The target is an antitoxin Xre/MbcA/ParS-like toxin-binding domain-containing protein from Neiella.

Target sequence: MDHYKSIFELARKVLGDRRLAESWMTTKLASLNNQTPEELLKSSANGHKELEGYLSNMLDVMCGAK

Starting nanobody, numbered sequentially along its chain: QVQLVETGGGLVQPGGSLKLSCAASGSSFRLLNLGWYRQAPGKQRELVATMSADGSTNSEDSVKGRFTISRDNAKNTVYLQMNSLKPEDTAVYYCNAGHLLFPSTSYWGQGTQVTVSS

Predicted complex (target, then binder):
């Protein structure tokens, strides 16, 4: 599976907007050692799992579980 | 990316009540940490109340028991219920948001005037 496409679609689901998901994929995040999600996917074999966990936590917030 | 619009300000007598609304446009309202700030003429902007994305709230001592922050996720709106208003509460009230997925960015509304006067 294309990890970029998978993470992008998850981000789009969380954010509800394609342009926001595009923006997030290129946003440097301190929690990712000042890497963007796109950079992390290219630089780390485990990057997609880290990003899935990150976005899954945000989905939990959106559903009121936190 | 997030736009905030405050409404509900106005002139009210001491002891009166107002309810401020802040409508957020954009997406992912549930991912916003929300706050209300106020600025009186010649003073620095000060925090009034906050609501974290998880629903936790906090308010400054000077407004505790009088002001209540709440949110309606279905309407993408955060509220500030202000009771027992005093002349010292006179200020421009601003809505503020931080987005959990964009933590370096803060969003502000343009403010709504609250005036408490006889």
């Amino acid at each position: 599976m294309d990890h970029y496409k998978s993470i992008f679609e998850l981000a789009r689901k969380v954010l509800g907007d394609r342009r926001l998901a595009e923006s997030w994929m290129t946003t440097k995040l301190a929690s990712l050692n000042n890497q963007t999600p796109e950079e992390l996917l290219k630089s780390s074999a485990n990057g997609h799992k880290e990003l899935e966990g990150y976005l899954s936590n945000m989905l939990d917030v959106m559903c009121g579980a936190k | 990316q997030v736009q905030l619009v405050e409404t509900g300000g106005g002139l009210v007598q001491p002891g009166g009540s107002l309810k401020l609304s802040c409508a957020a446009s954009g997406s992912s309202f549930r991912l916003l940490n929300l706050g209300w700030y106020r600025q009186a003429p010649g003073k620095q902007r000060e925090l009034v109340a906050t609501m974290s994305a998880d629903g936790s709230t906090n308010s400054e001592d000077s407004v505790k028991g009088r002001f209540t922050i709440s949110r309606d996720n279905a309407k993408n709106t955060v509220y500030l219920q202000m009771n027992s208003l005093k002349p010292e509460d006179t200020a421009v009230y601003y809505c503020n948001a931080g987005h959990l997925l964009f933590p370096s960015t803060s969003y502000w509304g343009q403010g709504t005037q609250v005036t408490v006067s006889s």

All structures here are computer models of binder and target together, and every outcome is predicted rather than measured.

## Variant 1

Q: What do D54Q in CDR2 and L100Y in CDR3 do to the starting binder?

A: The variant underperforms in silico and has no reliable docking position. Binder D54 makes no lasting contact, but L100 rests against the target's helical M58, where a larger, more polar tyrosine may fit poorly.

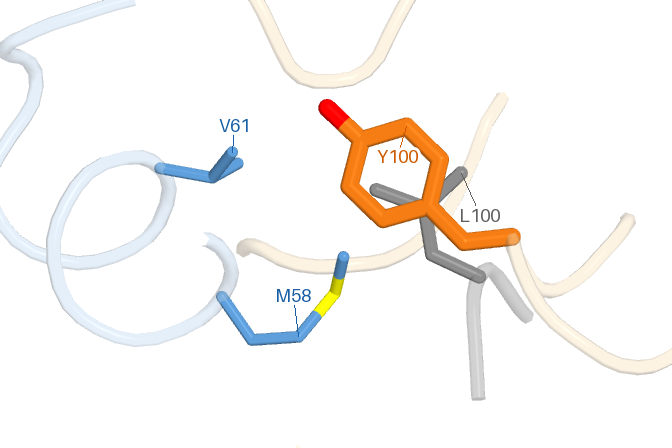
L100Y laid onto the earlier pose near target M58 and V61, with the old side chain gray, the new one orange and target residues blue. Each close-up shows one of several predicted models, with close polar atoms joined by dashes; some don't hold up in repeat predictions, and the text doesn't count them.

## Variant 2

Q: How does R30N in CDR1 fare with L101P in CDR3?

A: The pair underperforms, leaving placement uncertain. Binder R30 packs on target M62 and hydrogen-bonds to its backbone, which asparagine may be too short to reach. Binder L101 nestles among target V14, L15, W24, Y54, L55 and M58, with a backbone hydrogen bond to W24; proline has less reach and no backbone NH.

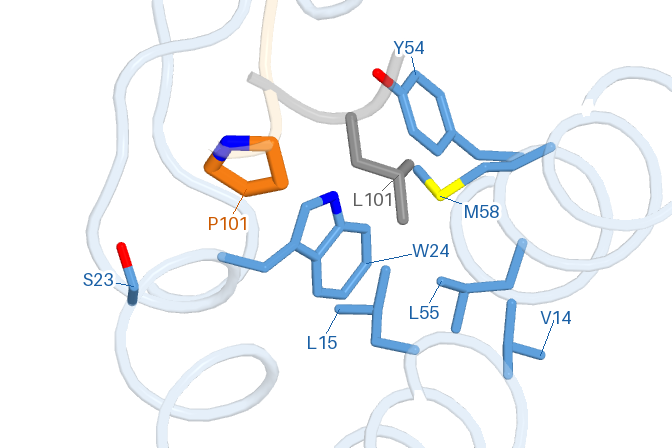
L101P with target V14, L15, W24, Y54 and M58.

## Variant 3

Q: What follows from S28N in CDR1 and H99Q in CDR3?

A: This variant underperforms the start and docks ambiguously. Binder S28 hydrogen-bonds to the backbone of target L15, while H99 only grazes that residue. Asparagine's longer amide may miss the geometry that suits a hydroxyl.

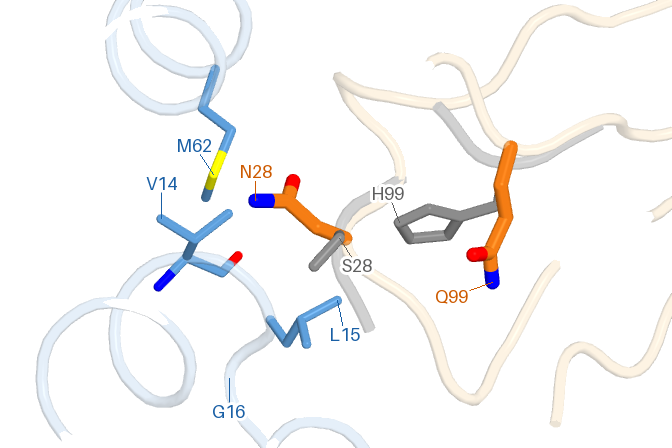
S28N and H99Q laid onto the earlier pose near target V14, L15 and G16.

## Variant 4

Q: What happens with S28V and the CDR3 substitution P103Y?

A: In silico, the combination underperforms, with no settled binding mode. Valine lacks the hydroxyl that binder S28 offers to target L15. Binder P103 lies against L29 in a target loop, and replacing its rigid ring may also loosen CDR3.

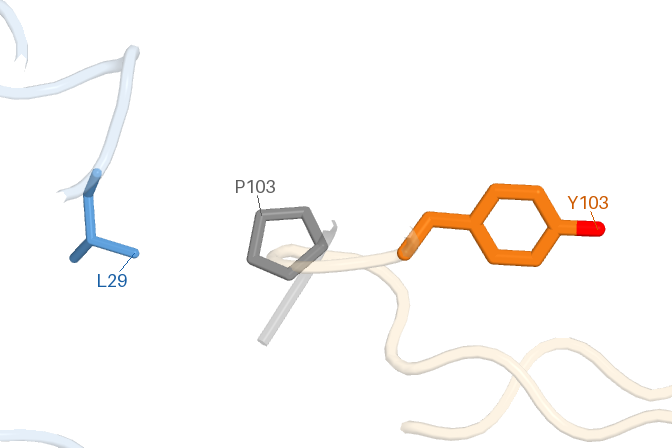
P103Y laid onto the earlier pose beside target L29.

## Variant 5

Q: How do D54F and L100R compare with the start?

A: They underperform it, and the modelled placement is unreliable. Arginine brings a charge where binder L100 meets the nonpolar target M58, plausibly a mismatch. Phenylalanine's role at the previously noncontacting binder position 54 is unclear.

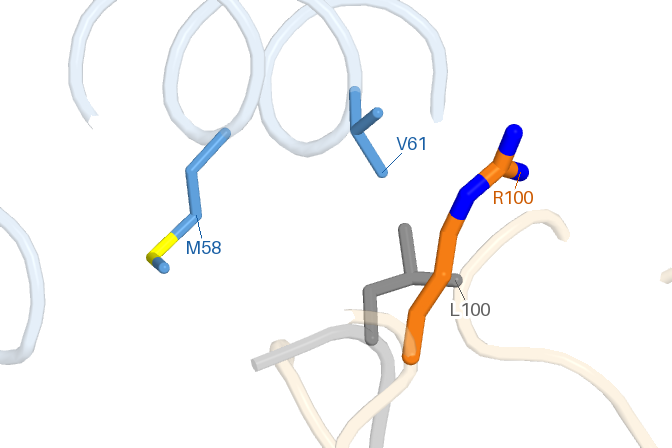
L100R with target M58 and V61.

## Variant 6

Q: What is the effect of D54Y with L101E?

A: The result underperforms and yields no trustworthy complex. Binder L101 occupies a hydrophobic patch around target L15, W24 and M58. Burying glutamate there would probably be costly, although the substitution at binder position 54 could contribute.

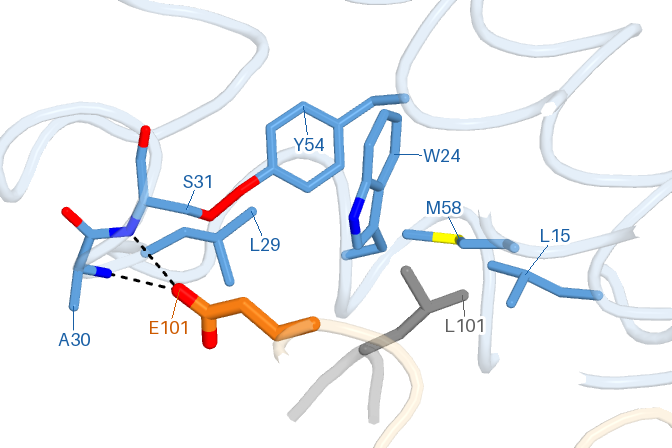
L101E with target L15, W24, Y54 and M58.

## Variant 7

Q: Where does L31Y in CDR1, together with L100I, leave the design?

A: It underperforms in silico, and its orientation is unresolved. Binder L31 packs against M58, V61 and M62 along a target helix, where tyrosine may be too bulky. Isoleucine keeps binder position 100 hydrophobic but branches closer to the backbone, possibly altering its fit against M58.

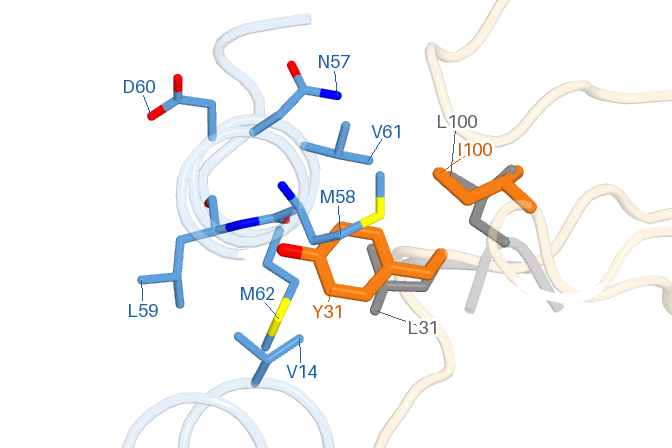
L31Y and L100I laid onto the earlier pose near target M58, V61 and M62.

## Variant 8

Q: What if S28V is paired with L100N?

A: The start outperforms this variant, which finds no convincing placement. The binder gives up both the hydroxyl that bonds to target L15 and the leucine that covers target M58. Either loss could be responsible.

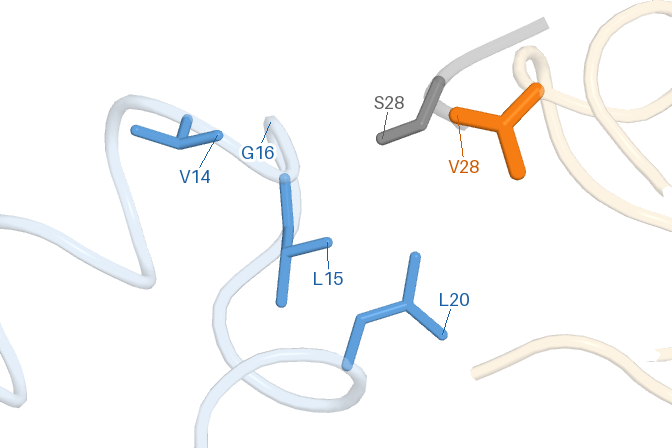
S28V with target V14, L15, G16 and L20.

## Variant 9

Q: What comes of S28T with A53F in CDR2?

A: The variant outperforms the start by a wide margin in silico and becomes the running best. Binder T28 packs against target L15 and M62 in place of serine's hydrogen bond. Binder F53 lies against target V61, which alanine only brushes, while binder L101 loses touch with target L55. Added nonpolar contact likely explains the gain, but the substitutions cannot be credited separately.

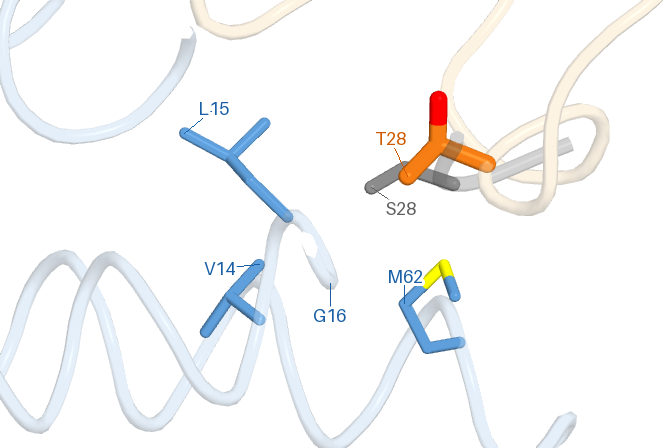
S28T with target V14, L15, G16 and M62.

## Variant 10

Q: How does the running best respond to T28D and H99Y?

A: The variant underperforms heavily, and its docking is uncertain. Aspartate puts a charge where binder T28 touches the hydrophobic target L15 and M62. Tyrosine adds bulk at binder position 99, previously only fleetingly in contact with L15.

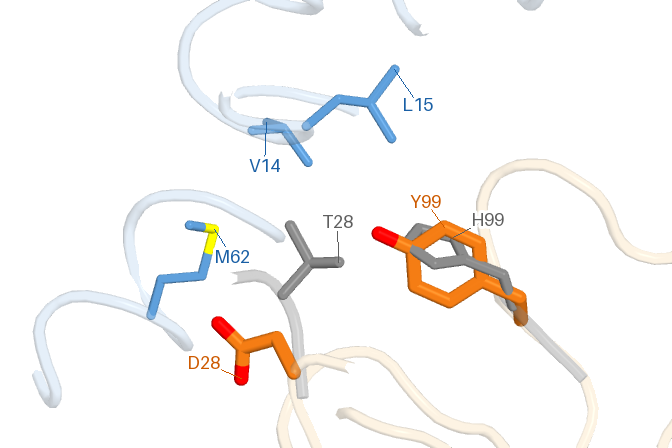
T28D and H99Y with target V14, L15 and M62.

## Variant 11

Q: What do R30N and L101F do together?

A: They underperform by a large margin, without a dependable model of the complex. Asparagine shortens the binder side chain resting on target M62. A rigid phenyl ring may not fit where binder L101 sits among target L15, W24, Y54 and M58.

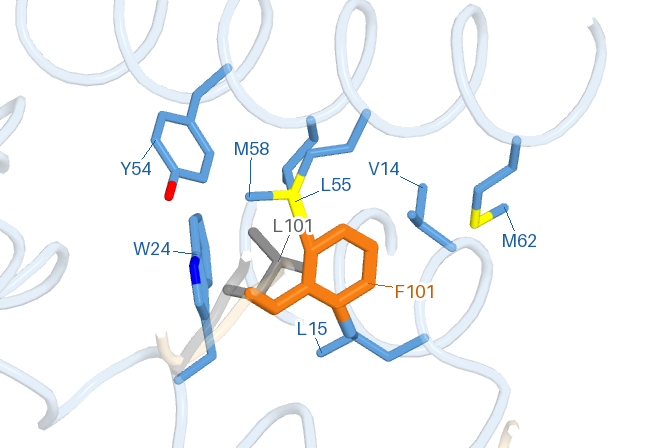
L101F with target L15, W24, Y54 and M58.

## Variant 12

Q: How does T28L fare alongside F53Y?

A: This pair greatly underperforms the running best and leaves the binding mode undefined. Leucine is larger than binder T28 and lacks its hydroxyl, so it may crowd target L15 and M62. Tyrosine adds a polar group to the ring facing target V61, another possible cost.

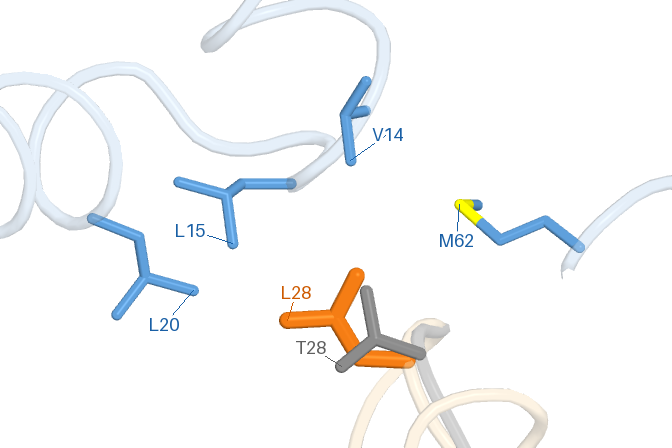
T28L with target V14, L15, L20 and M62.

## Variant 13

Q: What is the outcome of L31I with L101F?

A: In silico the variant underperforms sharply, with no clear placement. Binder L31 and L101 both touch target M58, and both replacements remain hydrophobic, suggesting that shape matters here. L101F also appears in variant 11, which casts suspicion on it without isolating it.

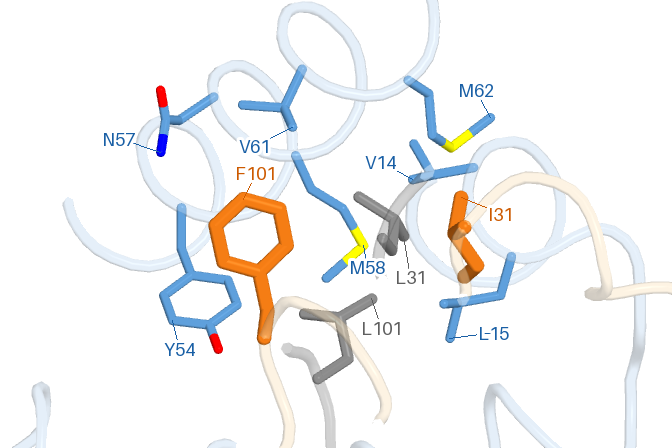
L101F and L31I with target L15, Y54, M58, V61 and M62.

## Variant 14

Q: What happens when R30K accompanies L100F?

A: The running best far outperforms this variant, whose docking is unreliable. Lysine keeps the charge of binder R30 beside target M62 but changes its shape. Phenylalanine may be too broad for the spot where binder L100 meets target M58.

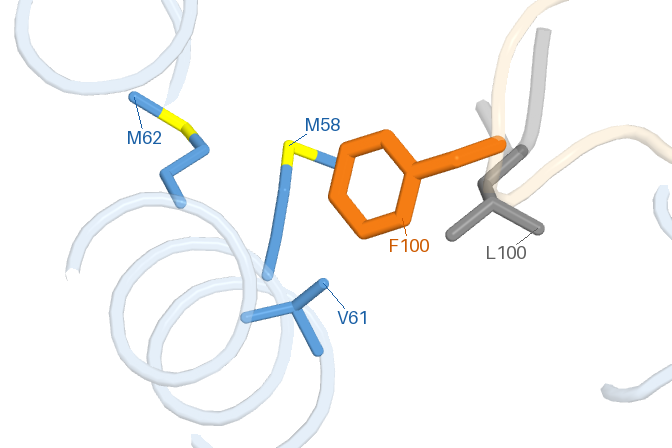
L100F with target M58, V61 and M62.

## Variant 15

Q: What do L34M in CDR1 and L101M bring?

A: The variant outperforms the running best in silico and replaces it. Binder M101 keeps leucine's packing on target L15, W24, Y54 and M58 and adds V14, though the backbone hydrogen bond to W24 goes. Binder T28 trades packing on target L15 for a hydrogen bond to the V14 backbone. Flexible methionine may mould better to the patch. Binder position 34 has no stable target contact before or after, but could act indirectly.

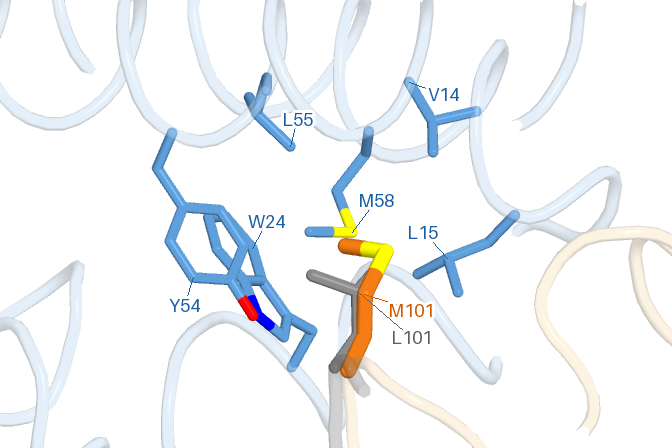
L101M with target V14, L15, W24, Y54 and M58.

## Variant 16

Q: How do the CDR1 substitutions S27T and R30M fare?

A: Together they outperform the running best and are carried forward. Binder T27 preserves serine's hydrogen bond to the backbone of target L15. Binder M30 still packs on target M62 but gives up arginine's hydrogen bond to that backbone, and binder L31 now reaches target V14. A more hydrophobic CDR1 may suit this surface, though neither substitution is tested alone.

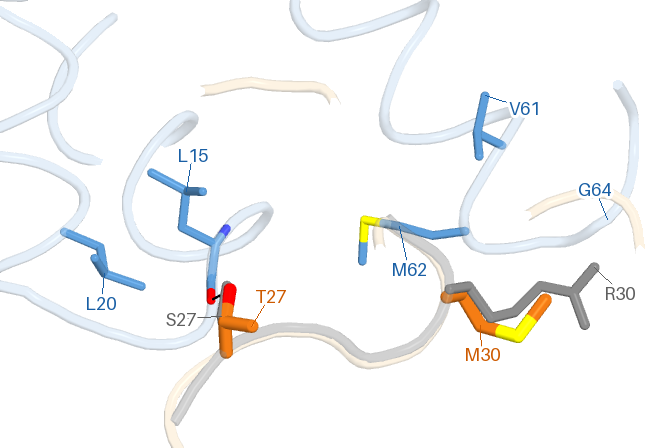
R30M and S27T with target L15, L20, V61 and M62.

## Variant 17

Q: What results from L100I and P103M?

A: The variant underperforms markedly, and no credible docking emerges. The substitutions replace the binder's contacts with target M58 and L29. Both are hydrophobic, so altered branching or the loss of proline's hold on the loop seems a likelier cause than polarity.

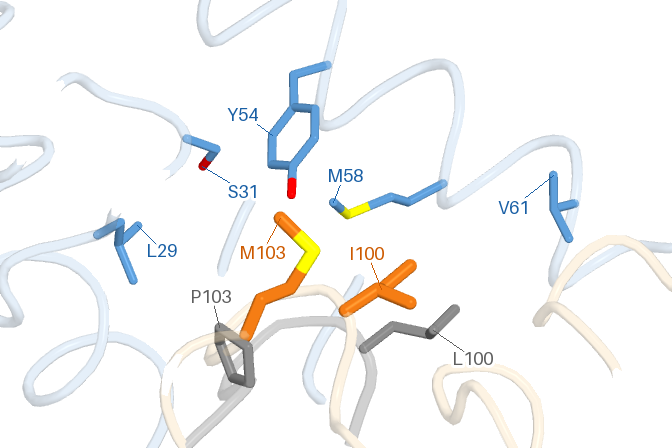
L100I and P103M with target L29, Y54, M58 and V61.

## Variant 18

Q: What happens when M30R and M101L restore the starting residues at those positions?

A: The variant underperforms in silico, so both methionines stay. Binder R30 packs on target M62 without recovering its hydrogen bond. Binder L101 keeps methionine's contacts and regains target L55 and the backbone hydrogen bond to W24. These contacts do not explain the decline, but the result supports the methionines as a pair.

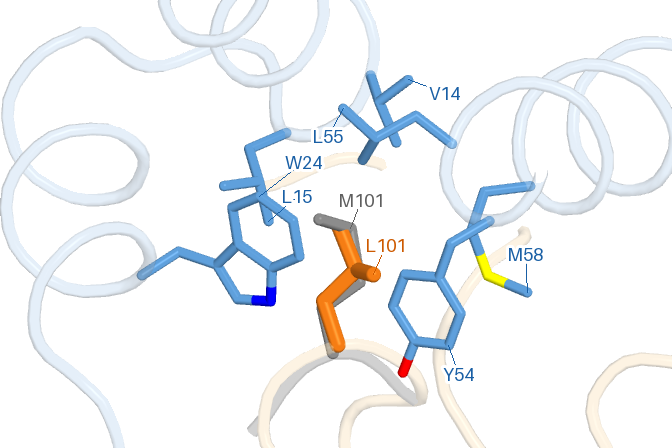
M101L with target V14, L15, W24, Y54, L55 and M58.

## What this target wants

The overall best is variant 16, carrying S27T, S28T, R30M, L34M, A53F and L101M. It far outperforms the start in silico, and its interface is predicted with confidence.

Final sequence: QVQLVETGGGLVQPGGSLKLSCAASGTTFMLLNMGWYRQAPGKQRELVATMSFDGSTNSEDSVKGRFTISRDNAKNTVYLQMNSLKPEDTAVYYCNAGHLMFPSTSYWGQGTQVTVSS

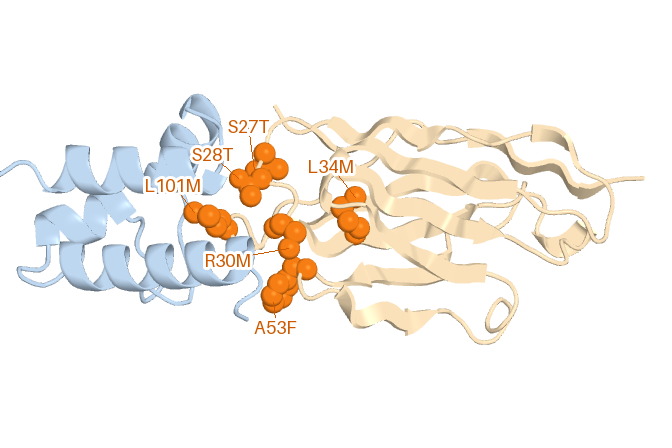
The whole final complex, with the target pale blue, the binder pale orange and side chains that differ from the start as orange spheres.

The predictions favor hydrophobic packing on the target's helices, edged by hydrogen bonds to its backbone. In CDR1, that means small hydroxyl-bearing side chains: binder T27 bonds to target L15, while T28 bonds to V14 and L15 and packs on M62. Nonpolar binder residues cover the neighboring surface, with M30 on target M62, L31 on V14, M58, V61 and M62, and the F53 ring of CDR2 on V61.

In CDR3, the models favor leucine at binder position 100 against target M58, and a flexible hydrophobic methionine at 101 among target V14, L15, W24, Y54 and M58. Binder F102, never varied, covers target L15, L20, S23 and W24, while P103 rests on L29.

The predictions disfavor variants with charged or aromatic residues at binder positions 100 and 101, proline at 101, residues without a hydroxyl at 28, or any tested replacement of L31, L100 or P103. Because every substitution comes with a partner, these position-by-position preferences remain inferences.